The target is the Hpt domain-containing protein from Lachnospiraceae, and the binder is a nanobody (VHH).

Target sequence: MGVFIDKLEAYGADTEVGLARFAGDEGLYERCFYMLIDDENFATLQEAVAAKKYDEAFSAAHALKGVVGNLELAPLYQAVSVAVESLRASKLDNIEAEVAKVAEEYEKIKAL

Starting nanobody, numbered sequentially along the chain: QVQLVEYGGGSVQAGGYLRLSCVASGSVSSILLMGWYRQAPGKERELVASITNKGSTDYADSVKGRFTISRDNAKNTVYLQMNSLKPEDTAVYYCAALAFDGILTLYWGQGTQVTVSS

Co-folded model of the target and the binder:
């Protein structure tokens, strides 16, 4: 197992399922991670919540959820899923705290 | 769904060259990366070369300087120019495409045999 897989495991990713998606090719998994993890959806989520544009926030959170789910990034996936469900249900009392938790997990992903 | 068809395999003497091509069809706009893997008898399938939709390339150390991957976006085709071939390059070569349309999927061609004789 290479450095990238070790880092993902330490983060809490489900690397067994993730590697299977890439036919066991760790290098492909890593390259796909960098191709799909960008700041766009996350930045949009933060900006939209700050501006109380909750339809835009939902779209960004939902897109981010799809990316991190396909990459098997379980802690970030869980944090994003909480925000997605709150936005879907228009239960916004804690949305700023939920997005802050997404930001916390996202920063761990960027540090890899 | 993406379909991949390889062309250009064959037999060649050591020191020779071959050019492989792979034509993609179907949902080609969802492709993030195309590449070539190879599998020799009794060995695991390994990456040979890949190229992203933005043109970034990656090569196995064993082929650097000898193989070149390129693409023709108008034809949805990726090429592998294989120079200075060695017997250890003998393998079945598979085209692969990684696509994302909400679900991340790795697609494979049928494979084409490359045989390099001493």
């Amino acid at each position: 197992m290479g450095v990238f897989i070790d880092k993902l495991e330490a983060y809490g990713a489900d690397t067994e399922v993730g590697l299977a998606r890439f036919a066991g090719d760790e290098g492909l998994y890593e390259r796909c991670f960098y191709m799909l993890i960008d700041d766009e959806n996350f930045a949009t989520l933060q900006e939209a919540v700050a501006a109380k544009k909750y339809d835009e926030a939902f779209s960004a959170a939902h897109a981010l959820k799809g990316v991190v789910g396909n990459l098997e990034l379980a802690p970030l996936y869980q944090a994003v899923s909480v925000a997605v469900e709150s936005l879907r249900a228009s239960k916004l009392d804690n949305i700023e705290a939920e997005v802050a938790k997404v930001a916390e997990e996202y920063e761990k992903i960027k540090a890899l | 769904q993406v379909q991949l068809v390889e062309y250009g395999g064959g037999s060649v003497q050591a020191g020779g060259y071959l050019r492989l091509s792979c034509v993609a069809s179907g949902s080609v706009s969802s492709i993030l990366l195309m590449g070539w893997y190879r599998q020799a008898p009794g060995k695991e399938r390994e990456l040979v070369a890949s190229i992203t939709n933005k043109g970034s390339t990656d090569y196995a150390d064993s082929v650097k300087g000898r193989f070149t991957i390129s693409r023709d976006n108008a034809k949805n085709t990726v090429y592998l120019q294989m120079n200075s071939l060695k017997p250890e390059d003998t393998a079945v070569y598979y085209c692969a495409a990684l696509a994302f349309d909400g679900i991340l999927t790795l697609y494979w061609g049928q494979g084409t045999q490359v045989t390099v004789s001493s």

Every effect on binding described here, like every structure, was computed by a prediction model and not measured in a laboratory.

The first round made the G102T/L104F swap in CDR3 of the starting design, and it was predicted to diminish binding strongly. In the starting design, Gly102 used its backbone to hydrogen-bond the target's Asn70. Leu104 did the same and also lay against the target's Arg21, Phe22, Cys32 and Asn70. The model could not place the variant reliably, so its new contacts cannot be read. Both new side chains are bulkier than the old ones, and crowding is a plausible cause, though the pair leaves the blame unassigned. The starting design stayed the current lead.

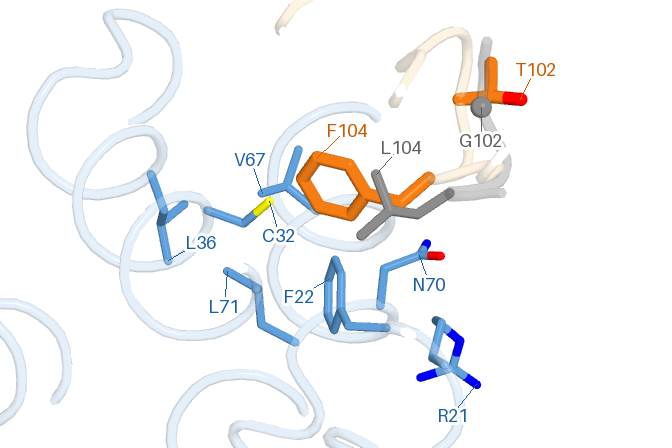
Close-up of G102T/L104F, with the old side chains in gray, the new ones in orange and the target's residues, including Phe22, Cys32 and Asn70, in blue. In every panel, a dashed line is a polar contact in that particular model; only those that persist from model to model count as bonds in the text.

Next came L33A/G102N, which joined a CDR1 change to another at Gly102. The predicted effect was strongly negative, and the lead did not change. Leu33 had rested against the target's Leu28, while Gly102 made its backbone hydrogen bond to Asn70. Again no trustworthy placement emerged. Alanine offers much less greasy surface than leucine, which may have cost contact with Leu28, but the asparagine could equally be at fault.

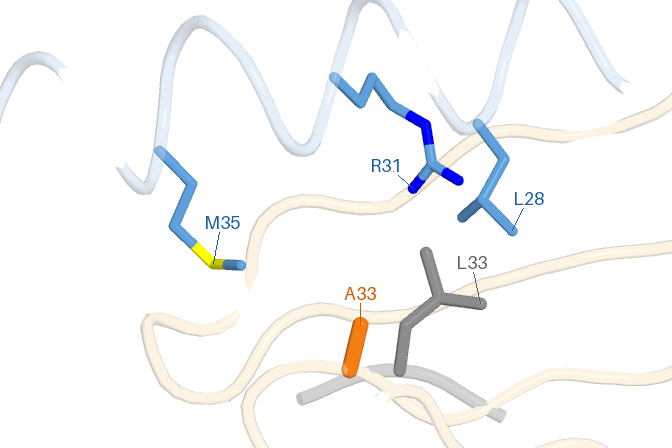
Close-up of L33A, with the target's Leu28, Arg31 and Met35.

The third round tried F100Y/L104I, both in CDR3, and was predicted to boost binding, so this variant became the current lead. Phe100 had sat against the target's Leu36, Val67 and Asn70. Tyr100 kept all three neighbors, and its side chain added a hydrogen bond to the backbone of Val67. Ile104 kept Leu104's contacts and its backbone hydrogen bond to Asn70, and also reached Leu36. The likely gain is a polar group added to an aromatic ring that already fitted, but the two swaps were not separated.

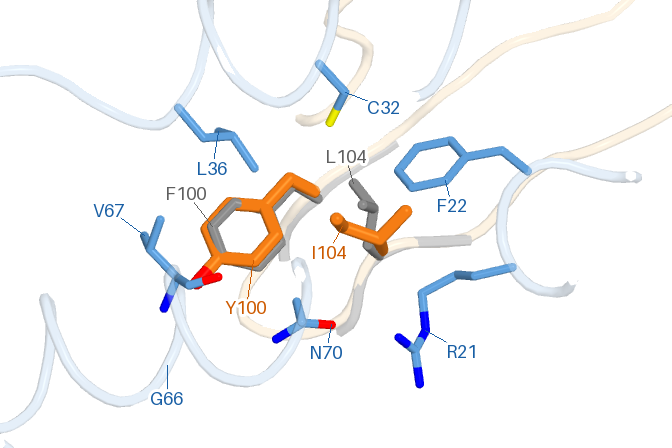
Close-up of F100Y/L104I, with the target's Leu36, Val67 and Asn70 among the residues drawn.

Y100F/L106I followed, taking position 100 back to phenylalanine and changing a second CDR3 residue. Binding was predicted to drop, plainly but not drastically, and the lead stood. Phe100 lost the hydrogen bond to Val67 and the contact with Asn70. Ile106 still touched the target's Phe22 but no longer Leu28, which Leu106 had reached. A missing hydroxyl and a differently shaped aliphatic chain could each have contributed.

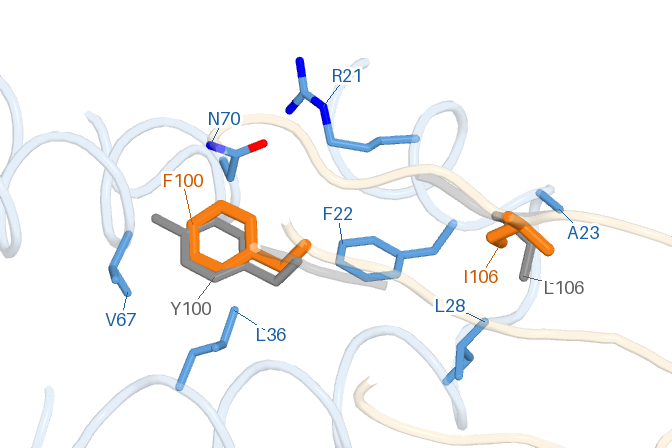
Close-up of Y100F/L106I, with the target's Phe22, Leu28, Leu36 and Val67 among the residues drawn.

In the fifth round, S50L/Y100M paired a CDR2 swap with one in CDR3, and the model expected much weaker binding. The lead was kept. Ser50 had hydrogen-bonded the target's Arg31; Leu50 lay against Leu28 and Met35 instead. Met100 touched Gly66, Val67 and Asn70, but lost Leu36 and the hydrogen bond. Both swaps gave up a polar interaction for greasy contact, which may explain the drop. Contacts from the binder's Tyr37 and Leu98 thinned as well.

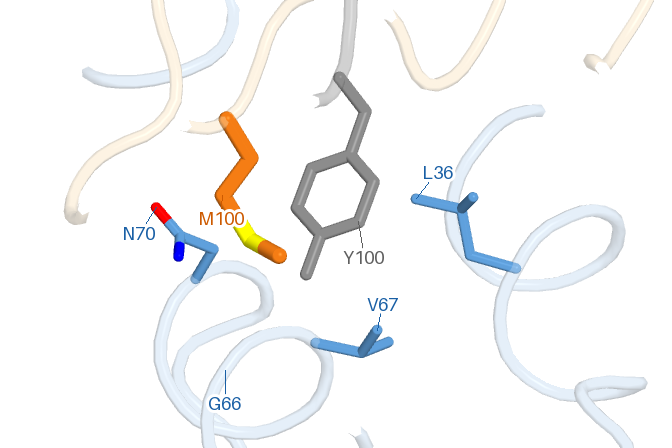
Close-up of Y100M, with the target's Leu36, Gly66, Val67 and Asn70.

Y100L/L106I was predicted to diminish binding strongly, leaving the lead in place. Leu100 only grazed the target's Leu36 and Asn70 and had lost Val67 altogether. Ile106 kept Phe22 and gained Ala23, but gave up Leu28. The same L106I swap had appeared alongside Y100F with a milder predicted loss, so the comparison favors phenylalanine over leucine at position 100. The flat ring probably fills this site better than a branched aliphatic chain.

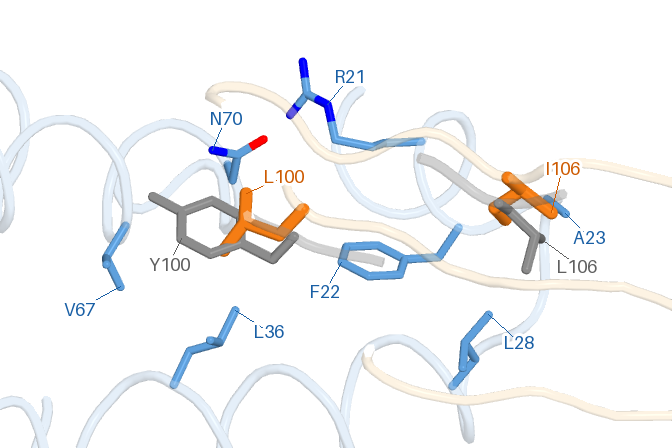
Close-up of Y100L/L106I, with the target's Phe22, Ala23, Leu36 and Asn70 among the residues drawn.

The seventh round took D58K/I104S, one swap in CDR2 and one in CDR3. The predicted effect was strongly negative, and the lead held. Asp58 had formed a salt bridge with the target's Arg31, while Ile104 was buried among Arg21, Phe22, Cys32, Leu36 and Asn70. The variant's pose was too uncertain to interpret. Lysine puts a positive charge where a negative one had faced an arginine, and serine is small and polar in a largely greasy setting; either could do harm.

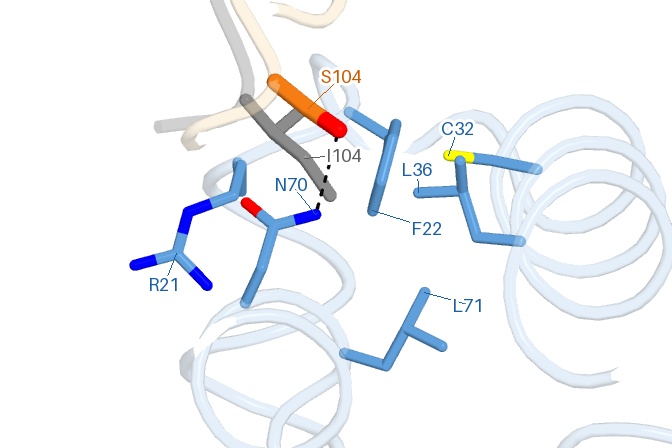
Close-up of I104S, with the target's Phe22, Cys32, Leu36 and Asn70 among the residues drawn.

L33I/L98D then changed CDR1 and CDR3 together, and binding was predicted to fall sharply. The lead was unchanged. Leu33 had touched the target's Leu28 and Met35, and Leu98 had nestled against Phe22, Leu28 and Cys32. The model gave no dependable arrangement for the variant. A charged aspartate in place of Leu98, among such nonpolar neighbors, is a reasonable suspect.

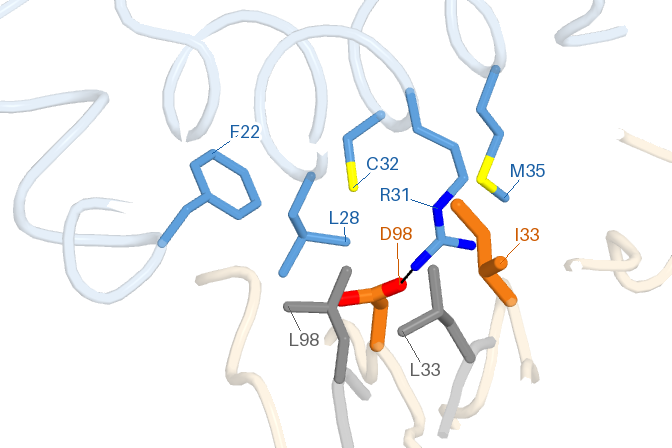
Close-up of L33I/L98D, with the target's Phe22, Leu28, Cys32 and Met35 among the residues drawn.

L33I was next tried alone on the same lead, and it was predicted to boost binding, so it was carried forward. Its success alone also points to L98D as the damaging half of the previous pair. Ile33 touched the same two target residues as Leu33 had, Leu28 and Met35. The two side chains are equally greasy and differ only in shape, and the contacts do not explain the gain.

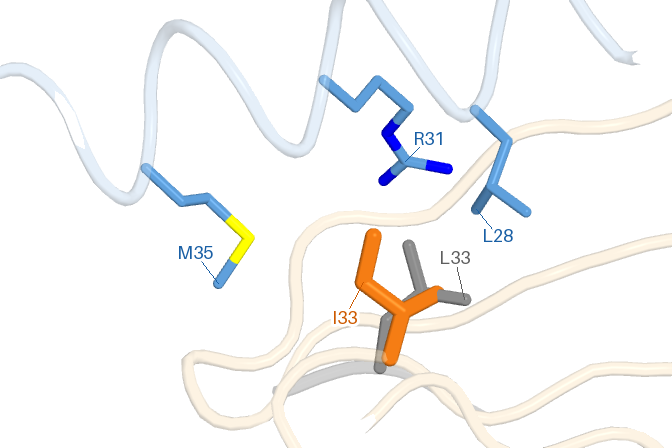
Close-up of L33I, with the target's Leu28, Arg31 and Met35.

L32R/I104V left predicted binding about where it was, so the current lead remained. In CDR1, Leu32 had touched the target's Met35 and Leu36; Arg32 kept only Met35. In CDR3, Val104 held on to Phe22, Asn70 and the backbone hydrogen bond, exchanging Arg21 and Leu36 for Cys32 and Val67. Tyr100 lost its hydrogen bond to Val67, while several other binder residues gained or lost a contact. These changes may roughly cancel, with valine still giving the site a compact, greasy side chain.

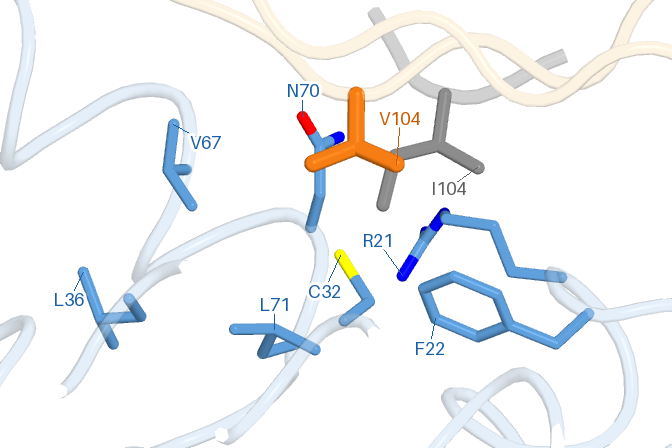
Close-up of I104V, with the target's Phe22, Cys32, Val67 and Asn70 among the residues drawn.

The eleventh round made L98G/I104D, two CDR3 swaps, and the model forecast a severe loss of binding. The lead survived. Leu98 had covered the target's Phe22, Leu28 and Cys32, and Ile104 had sat against Arg21, Phe22, Leu36 and Asn70. No pose could be trusted for the variant. Glycine removes a greasy side chain and aspartate brings charge into a mostly nonpolar area, so both are plausible causes.

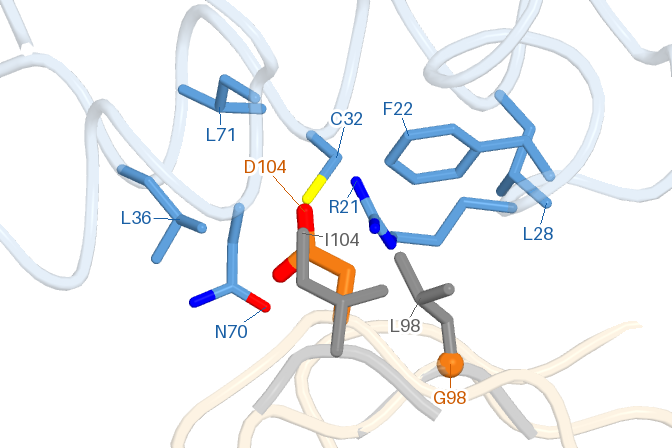
Close-up of L98G/I104D, with the variant laid onto the earlier design's pose and the target's Phe22, Leu28, Cys32 and Leu36 among the residues drawn.

I103N, a single CDR3 swap, had no appreciable predicted effect, and the lead stayed put. Ile103 had been only in marginal contact with the target's Asn70, and Asn103 was no closer. With so little contact before or after, the side chain's change in polarity probably had little to act on.

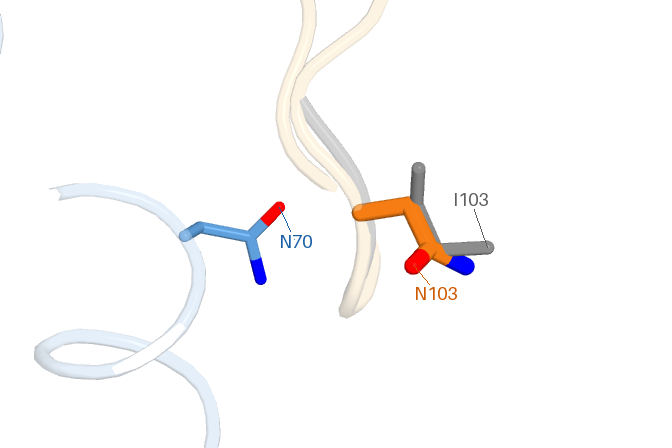
Close-up of I103N, with the target's Asn70.

Y100D, also made alone, was predicted to diminish binding greatly, and the lead was retained. Tyr100's contacts with the target's Leu36, Val67 and Asn70 shrank to a faint touch on Asn70, and the hydrogen bond to Val67 disappeared. Ile104 also lost Leu36. Aspartate is short and charged, with no ring to cover the greasy part of this site, which probably accounts for the loss.

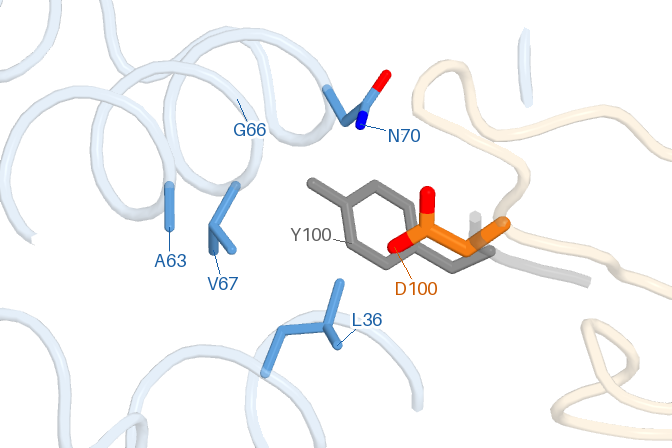
Close-up of Y100D, with the target's Leu36, Ala63, Gly66, Val67 and Asn70.

T57S, a CDR2 swap, made almost no difference to predicted binding, and the lead did not move. Thr57 had merely brushed the target's Arg31, and Ser57 made no lasting contact. Leu106 lost its contact with Phe22 as well, yet the prediction hardly shifted. The swap removes just one methyl group from the edge of the interface, which fits a negligible effect.

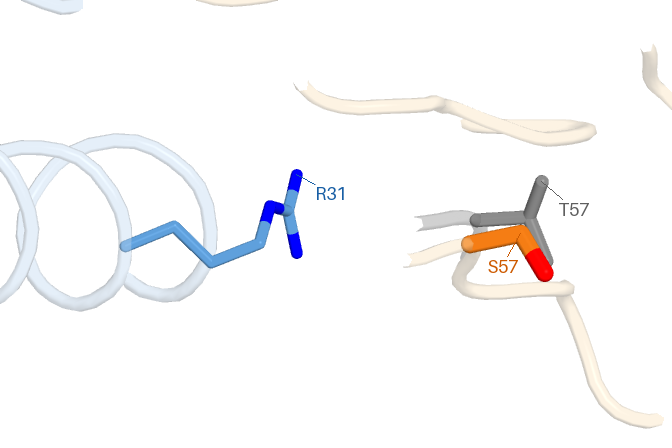
Close-up of T57S, with the target's Arg31.

D58T/G102Y combined CDR2 and CDR3 swaps, and the predicted effect was negative, though not extreme. The lead was kept. By now Asp58 only skimmed the target's Arg31; Thr58 made fuller contact with it, but the hydrogen bonds to Arg31 from Ser50 and the backbone of Ser56 were lost. Tyr102 preserved the backbone hydrogen bond to Asn70. The missing polar links to Arg31 may explain the decline, though neither swap can be singled out.

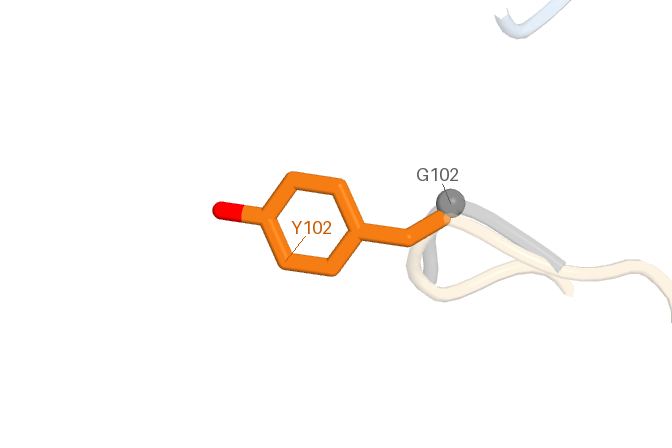
Close-up of G102Y, with no target residue close enough to be drawn.

N53V/D58W put two larger or greasier side chains into CDR2, and binding was predicted to suffer badly. The lead remained. Val53 grazed the target's Met35 just as Asn53 had. Trp58 pressed against Arg31 more fully than Asp58, yet the backbone hydrogen bond from Ser56 to Arg31 was gone. Replacing a negative charge near an arginine with a bulky neutral ring may be unfavorable, but these few contact changes do not fully account for so large a loss.

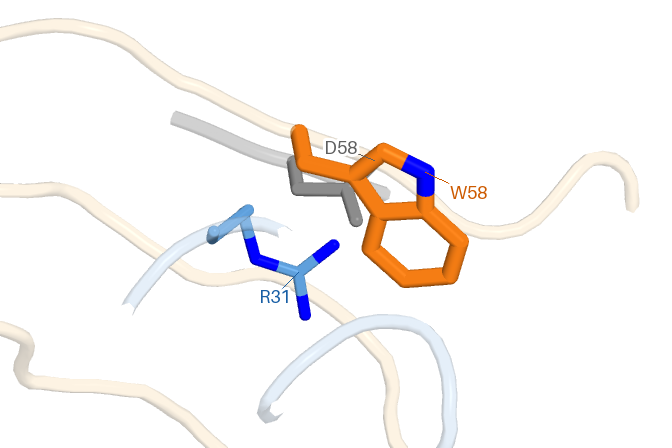
Close-up of D58W, with the target's Arg31.

Y100V returned to position 100 as a single swap, and the model predicted a heavy loss of binding. The lead was not replaced. Val100 kept no steady contact with the target, giving up Leu36, Val67, Asn70 and the hydrogen bond. Ile104 lost Leu36, and Leu106 lost Phe22. Valine is greasy but much smaller than tyrosine, so it probably leaves the site unfilled.

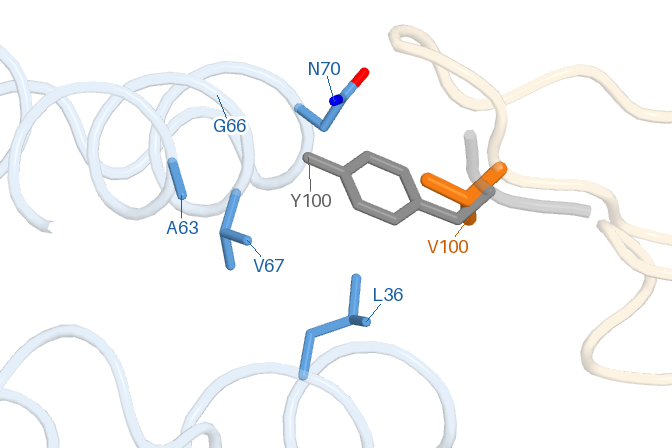
Close-up of Y100V, with the target's Leu36, Ala63, Gly66, Val67 and Asn70.

L32E/I103N joined a CDR1 swap to the CDR3 change already seen alone, and it was predicted to boost binding, becoming the current lead. Glu32 still touched the target's Met35 but not Leu36, and Asn103 lightly touched Gly66, Val67 and Asn70. Ile33 gained Arg31 and Leu47 gained Asp25, while the hydrogen bonds to Arg31 from Ser50 and the backbone of Ser56 were lost. Asp58 now lay near the target's Asp25, a like charge that should not help. Since I103N alone had done next to nothing, L32E is the likelier source of the gain, although the two may act together. The contacts do not show why.

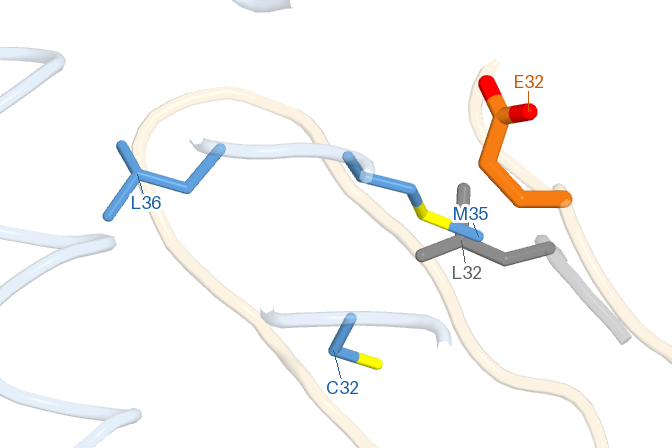
Close-up of L32E, with the target's Cys32, Met35 and Leu36.

That last variant was the overall best, carrying L32E, L33I, F100Y, I103N and L104I, and its binding was predicted to be far stronger than the starting design's. In its final pose, Tyr100 hydrogen-bonded the target's Asp39 rather than the backbone of Val67.

Final nanobody: QVQLVEYGGGSVQAGGYLRLSCVASGSVSSIEIMGWYRQAPGKERELVASITNKGSTDYADSVKGRFTISRDNAKNTVYLQMNSLKPEDTAVYYCAALAYDGNITLYWGQGTQVTVSS

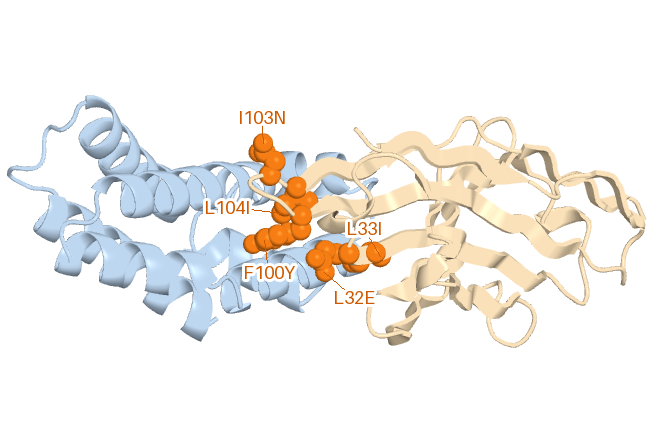
The whole final complex, with the target in pale blue, the binder in pale orange and the side chains that differ from the start as orange spheres.

Taken together, the predictions favor a binder whose CDR3 covers the greasy helical surface around the target's Phe22, Leu28, Cys32, Leu36 and Val67, with polar contacts added at its edges. Position 100 matters most clearly. It wants a large aromatic side chain that can also hydrogen-bond, and tyrosine served best. Aspartate and valine each failed badly alone, and leucine and methionine fared no better in pairs.

Position 104 favors a mid-sized aliphatic side chain: leucine, isoleucine and valine all appeared in designs that held up, while phenylalanine, serine and aspartate came with large predicted losses. Each was tested only alongside another swap. Position 98 wants to stay greasy. Aspartate there was clearly harmful, and glycine sat in a pair that failed. Leucine is the safer choice at 106, since isoleucine appeared only in weakened pairs.

In CDR1, isoleucine is favored at 33, and glutamate looks promising at 32. Glycine is best left at 102, where threonine, asparagine and tyrosine all came with losses, though never alone. Positions 57 and 103 tolerated their single swaps and offer some freedom.

Around the target's Arg31, the polar character of CDR2 seems worth keeping. Leucine at 50 and lysine, threonine or tryptophan at 58 all appeared in weakened pairs. Asp58 is still not settled, because in the final pose it sits close to the target's Asp25. Above all, the predictions advise against placing charge in the greasy center, or shrinking the side chain at position 100.